# Minibinder substitutions against a PD-(D/E)XK nuclease family transposase

The target was a PD-(D/E)XK nuclease family transposase from Lachnospiraceae.

Target sequence: MDVHAIDVNGDEIDIEVQGNSAGAHIRRARYHSSMVDSKMLDEGQEFRRLKDSYIIFIYKHDKFRKGLPVYHIDRYIRETEELFDDGSHIIYVNGNYKGNDEIGQLMNDFR

Starting binder: DSDDSITLRIEKDPDDGAYIAALSYPRDSKRPARYVPREGLSPEDRRIVDLIIKLFLQQVEYYRQ

Modelled complex:
């Protein structure tokens, strides 16, 4: 399987040092999702051509303490329980997950 | 306008040992994004990027179901 080139606009990977705050982590997902979308809009492109956004958090701890390997955060219409399907995906990965599956193996390699 | 463009931004939180990656990916693509490593990445940075790309491809597949 070939992975297409990832163009990191400006040809650099940004590494930023950030303060410790559990509340800030949740709102940082909102912030980063907005930043990705804003870059796509800078060129006046039609909104229906907006690419899906993936914000992936990898923590050394199980942030939600439910023992799951991954938590998917998507928007649903509260009244109908239907997926809003706006293409915005937030994923929290449990770095403490030690299951004997593919994600458990990846987190073990990460550690 | 680069319709093939996929951005990757990685932040590290040294206090929590957390990484935050932001990627975009076309909805109608039937193939995962192709990653070509940038020249000059340290071995540590290369390892983190490889992990994040593997996780990203898994998530793309998850949402295609």

None of these binders was made or tested; all structures and binding effects are predictions.

## V36T

Binder loop residue V36 only grazed target A5 and I6. In the V36T variant, predicted recognition of the target about equalled that of the starting design, which remained the incumbent. Threonine made no lasting contact, so this position probably contributed little.

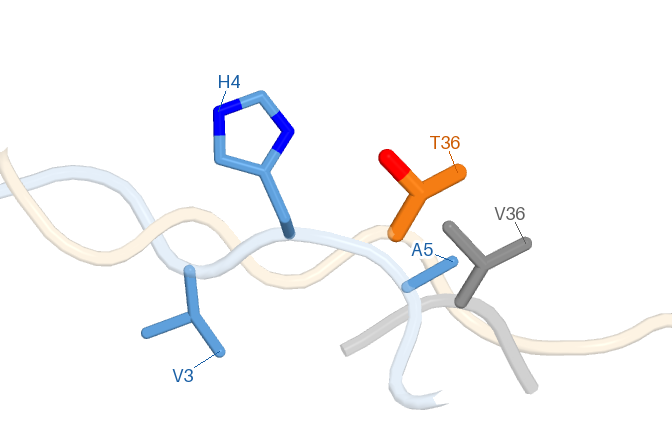
V36T near target V3, H4 and A5, with the old side chain gray, the new one orange and target residues blue. These views use one predicted model apiece and draw its polar contacts as dashes; the discussion ignores those that don't recur across predictions.

## K12I, A18N and Y63H

In the binder's strands, K12 brushed target Q18 and A18 lay against target Y59. Helix residue Y63 packed against target Y54, H72, D74 and H89, hydrogen-bonding to D74. The substitutions rendered the binder far less potent in prediction and were dropped. No reliable pose emerged. Losing the well-connected tyrosine was a plausible cause, but it was not isolated.

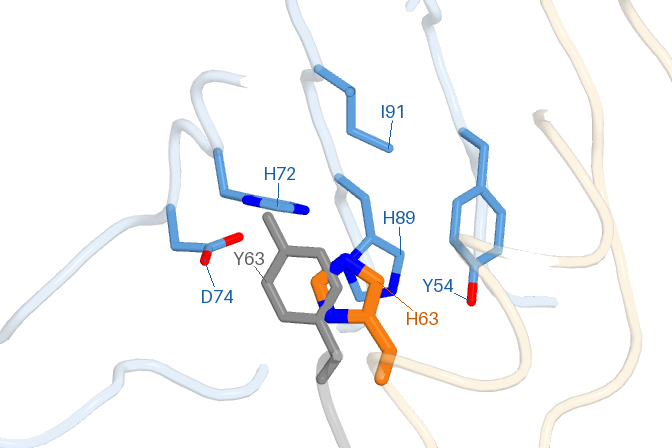
Y63H with target Y54, H72, D74, H89 and I91.

## T7S, Y19R and I20L

Binder T7 had no stable contact. On the second strand, Y19 paired its backbone with target I58 and touched F110, while I20 rested on target R28, H32 and F57. This set appeared to compromise modelled binding severely and was discarded. The complex could not be placed with confidence; a charge beside target F110 or a reshaped side chain at binder position 20 may have disturbed the packing.

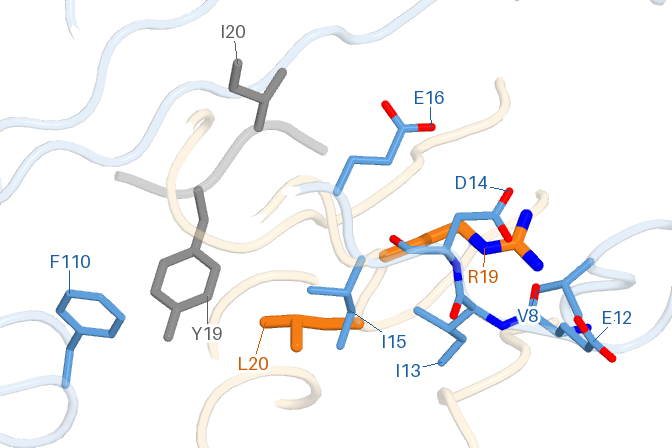
I20L and Y19R, overlaid on the earlier design's pose, with target V8, E12 to E16 and F110.

## D4W and P26H

Both binder loop residues lay by target K51, D4 glancingly and P26 packed against it. Predicted recognition was far poorer than in the incumbent, which stayed. With no trustworthy pose, the cause was unclear, although the pair removed both a negative charge near the lysine and proline's backbone restraint.

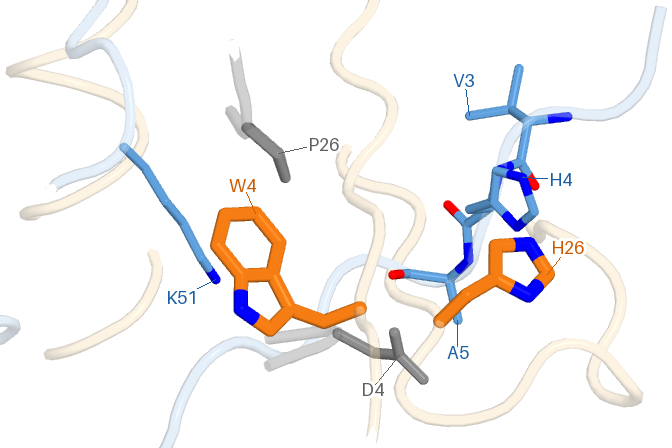
D4W and P26H, overlaid on the earlier design's pose, with target V3, H4, A5 and K51.

## L23I, R34K and R38P

Binder L23 paired its backbone with target Y54 and packed on I56; loop residues R34 and R38 had no steady partners. The substitutions made the binder more potent in prediction, and this candidate became the incumbent. I23 kept the backbone pairing, K34 reached target V8, and P38 settled on target V3 and A5. Engaging this nonpolar stretch may have helped, though no substitution could be credited alone.

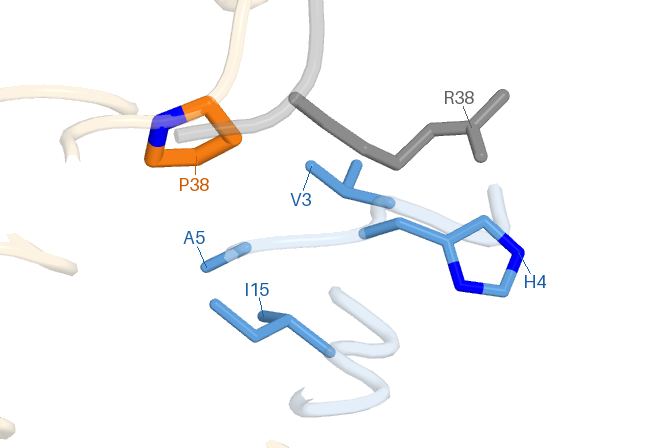
R38P, with the earlier binder overlaid on the variant's pose, beside target V3, H4, A5 and I15.

## L8M and Y25A

On the incumbent's first strand, L8 formed backbone hydrogen bonds with target D14 and E16 and packed on I15. On the second, Y25 paired with target D52 and touched Y54. The pair appeared to boost computed binding and was carried forward.

M8 kept leucine's contacts, and A25 kept only the backbone pairing. Binder D16 and G17 gained hydrogen bonds to the backbone of target G23 and K60, respectively. The strands may have seated better, through either substitution or both.

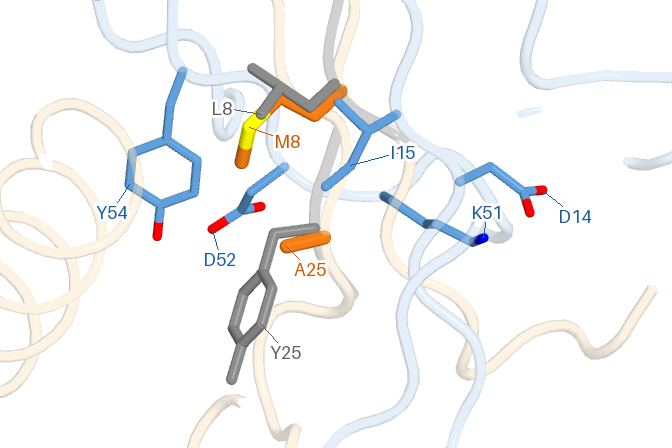
L8M and Y25A with target D14, I15, K51, D52 and Y54.

## R9A, V36R and V49L

Binder R9 formed a salt bridge with target E16, although it also lay near the like-charged K39. Binder V36 skimmed target A5, I6 and V8, and helix residue V49 touched target I15. Predicted recognition was poorer than in the incumbent, and the set was dropped. L49 kept its contact and R36 stayed peripheral, but A9 lost the salt bridge and binder K12 lost its pairing with target Q18. A loosened first strand was one possible explanation.

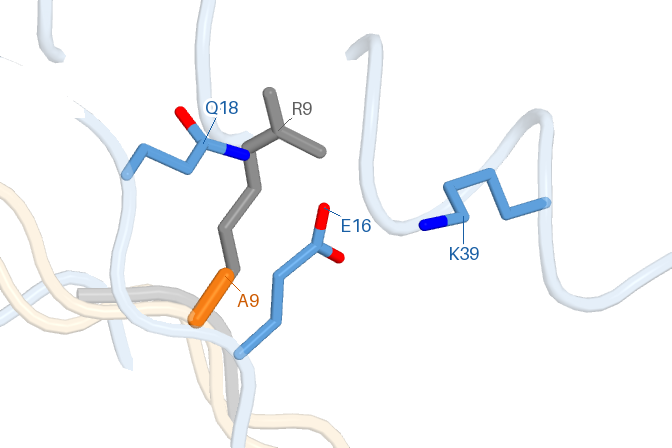
R9A with target E16, Q18 and K39.

## S24G

Binder S24, on the second strand, packed against target M40 and K51. S24G rendered the binder less potent in the model and was not kept. Glycine merely grazed target V36, K51 and D52. Removing the side chain probably cost packing and made the strand more flexible.

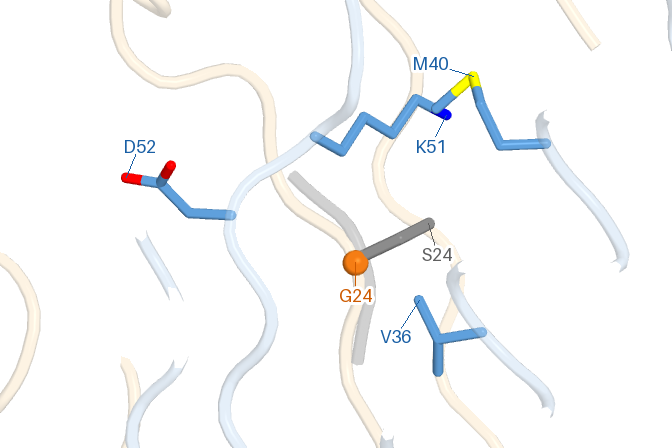
S24G with target V36, M40, K51 and D52.

## Y62M

Near the end of the binder's helix, Y62 rested on target H72. Y62M appeared neutral for predicted binding, and the incumbent stood. Methionine covered the same histidine, suggesting that an aromatic ring was unnecessary, although binder Y63 lost its hold on target D74.

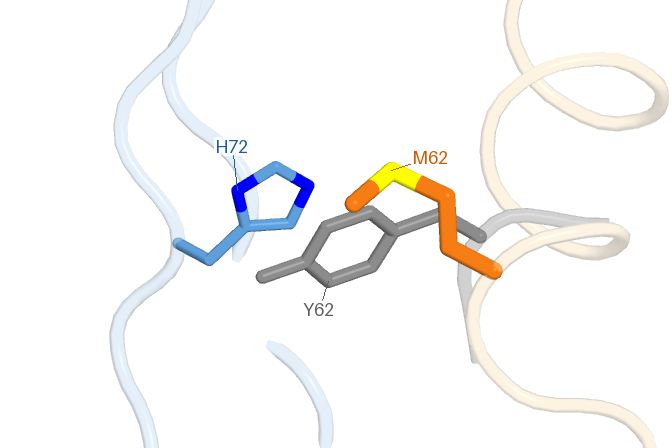
Y62M with target H72.

## V49H

Binder V49 packed from the helix onto target I15. In the V49H variant, predicted recognition roughly matched that of the incumbent, which was retained. Histidine found no steady partner, so the valine contact was probably dispensable, or was offset by new packing such as binder Y19 on target I58.

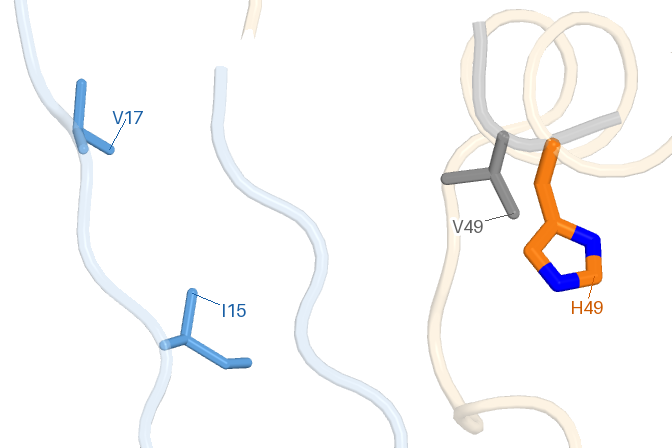
V49H with target I15 and V17.

## A25E

Binder A25 met the target through backbone pairing with D52. A25E left the binder far less potent in prediction and was rejected. The pairing survived, but binder D16 and G17 lost their hydrogen bonds to the target. Since tyrosine had been accommodated here, repulsion from target D52 seemed a likelier cause than size.

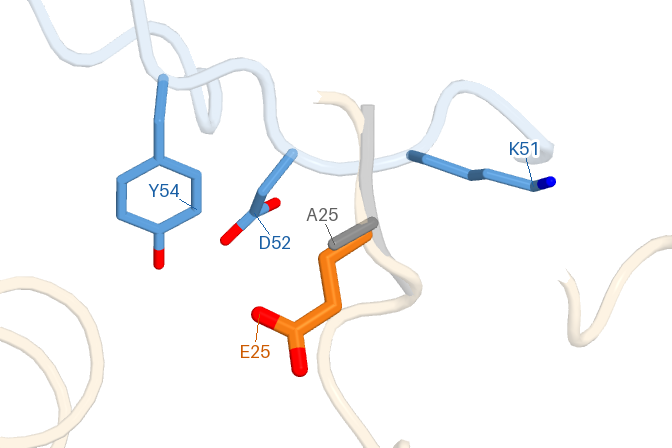
A25E with target K51, D52 and Y54.

## Q59E

Binder helix residue Q59 hydrogen-bonded to target H72 and packed on I91. Q59E appeared to boost modelled binding and gave the new incumbent. Glutamate kept both contacts and also packed on target Y54. Similar in shape to glutamine, its charged side chain may have accepted a stronger hydrogen bond from the histidine.

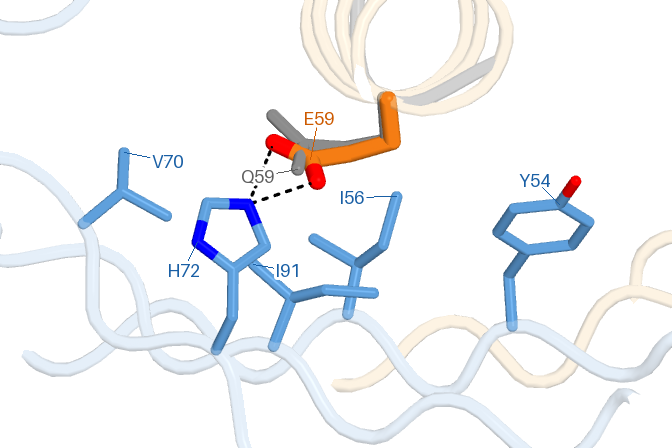
Q59E with target Y54, I56, V70, H72 and I91.

## F56Y

Binder F56 packed from the helix against target Y54. Predicted recognition in the F56Y variant was far poorer, so phenylalanine stayed. Tyrosine still touched target Y54, but binder I6 and M8 lost backbone bonds to target D14 and E16. The hydroxyl may have been unwelcome in a nonpolar space, though the local contacts did not explain the distant losses.

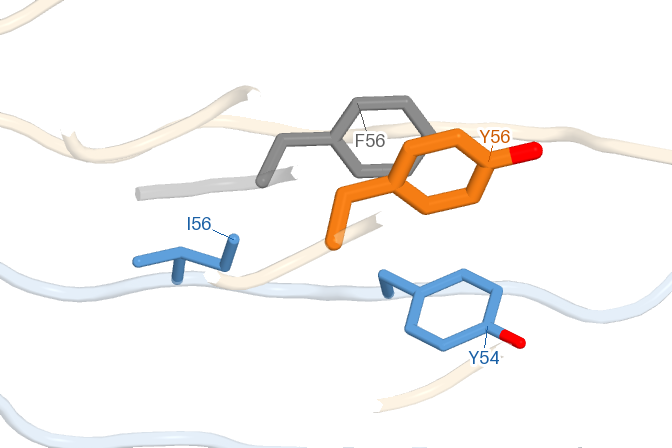
F56Y with target Y54 and I56.

## P32E, F56Q and E59R

Binder loop residue P32 touched target D7, F56 packed on target Y54, and E59 engaged target Y54, I91 and H72. The substitutions rendered the binder much less potent in prediction and were discarded. E32 and R59 had no stable contacts, and Q56 scarcely reached target Y54. Any of these losses could have contributed.

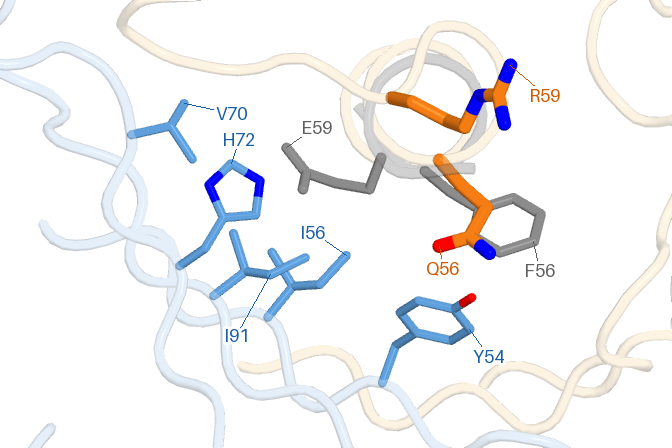
E59R and F56Q with target Y54, I56, V70, H72 and I91.

## A25K and L51P

Binder A25 paired with target D52, while helix residue L51 filled a hydrophobic patch of target I58, L106, M107 and F110. The pair appeared to compromise computed binding severely and was dropped. K25 kept the pairing and touched target Y54, but P51 reached only F110. Proline, which also disrupts helices, was the likelier cause, although it was not tried alone.

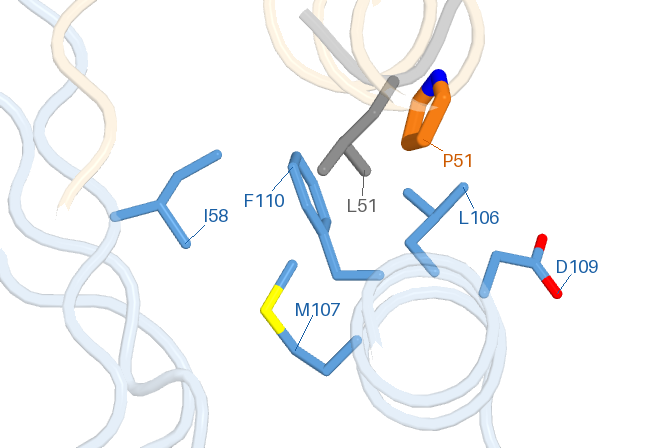
L51P with target I58, L106, M107, D109 and F110.

## F56R

The incumbent's F56 lay against target Y54. With F56R, predicted recognition was far poorer, and the incumbent held. Arginine still reached the tyrosine, so contact alone was evidently insufficient. Every replacement tried here was more polar than phenylalanine, suggesting a need for a nonpolar side chain.

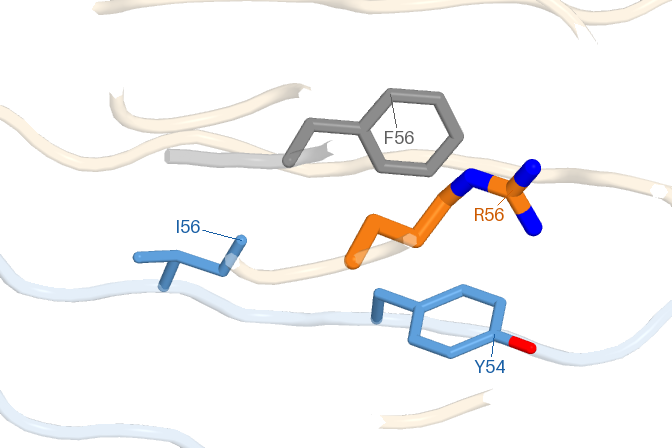
F56R with target Y54 and I56.

## A21V and A22Y

On the binder's second strand, A21 paired with target I56, and A22 lightly touched target H32, V36, Y54 and I55. The substitutions made the binder far less potent in the model and were not adopted. V21 kept the pairing and Y22 packed on target H32 and I55, but binder R9 lost its salt bridge to target E16. The added bulk may have displaced the neighboring strand.

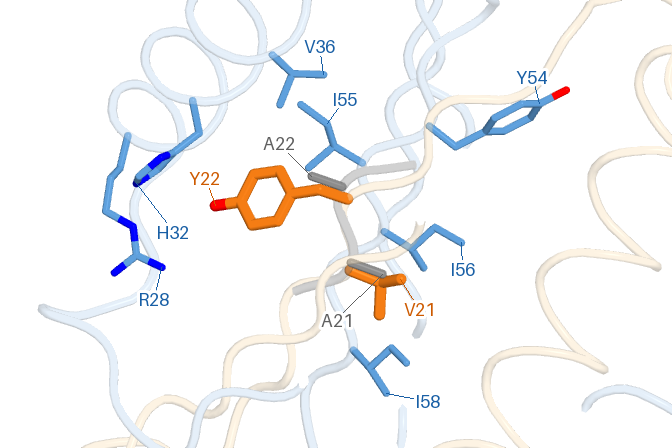
A22Y and A21V with target R28, H32, V36, Y54, I55, I56 and I58.

## L51F

Binder L51 sat among target I58, L106, M107 and F110. L51F appeared to compromise predicted binding heavily, and leucine was kept. Phenylalanine touched the same residues except F110. The rigid ring probably fitted less well than leucine despite being hydrophobic.

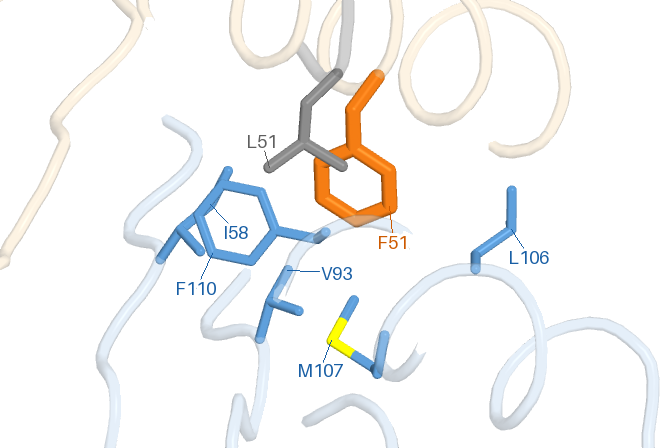
L51F with target I58, V93, L106, M107 and F110.

## R9H and L51F

Binder R9 bridged to target E16 near K39, and L51 occupied the hydrophobic patch. In this candidate, predicted recognition was poorer than in the incumbent, which remained, though the drop was smaller than with L51F alone. H9 packed on target E16 and Q18, giving up both the salt bridge and the like-charge pairing, while F51 reached the whole patch, including F110. Histidine may have partly compensated for the phenylalanine, but it was never tried separately.

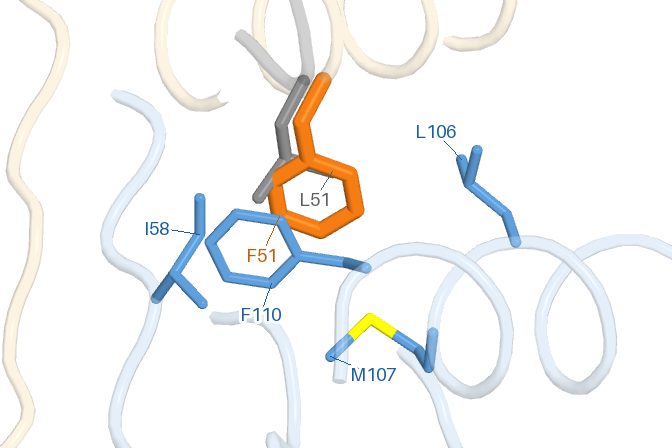
L51F with target I58, L106, M107 and F110.

## Final design

The best design was the Q59E candidate, which also carried L8M, L23I, Y25A, R34K and R38P. It was predicted to bind far better than the starting design, with a confidently modelled interface.

Final binder: DSDDSITMRIEKDPDDGAYIAAISAPRDSKRPAKYVPPEGLSPEDRRIVDLIIKLFLQEVEYYRQ

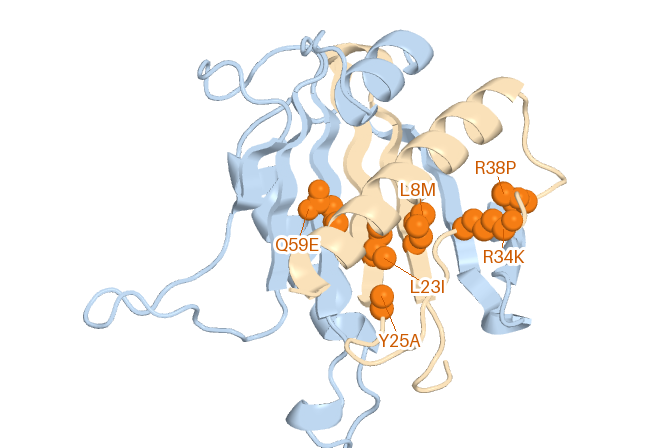
The whole final complex, with the target pale blue, the binder pale orange and side chains that differ from the start as orange spheres.

## What the target wants from a binder

The predictions favored backbone pairing along two target strands: binder residues 6 to 12 against target D14 to N20, and binder residues 17 to 25 against target K60 to D52. Along the second pairing, they favored small residues at binder positions 21 and 22, serine over glycine at 24, and no acidic side chain at 25. Binder Y19 and I20 supplied packing, while E11 and D13 formed salt bridges with target R28, and binder R27 with target D52 and D85.

On the binder's helix, the models preferred leucine at 51 for the patch around target L106 and F110, phenylalanine at 56 against target Y54, and glutamate at 59 beside target H72. Binder Y63 and the loop prolines P26 and P38 also seemed worth keeping, although that evidence came from grouped substitutions.

Binder positions 36, 49 and 62 each tolerated a substitution without predicted gain. The predictions argued against a more polar residue at 56, phenylalanine or proline at 51, and added bulk at 21 and 22 together.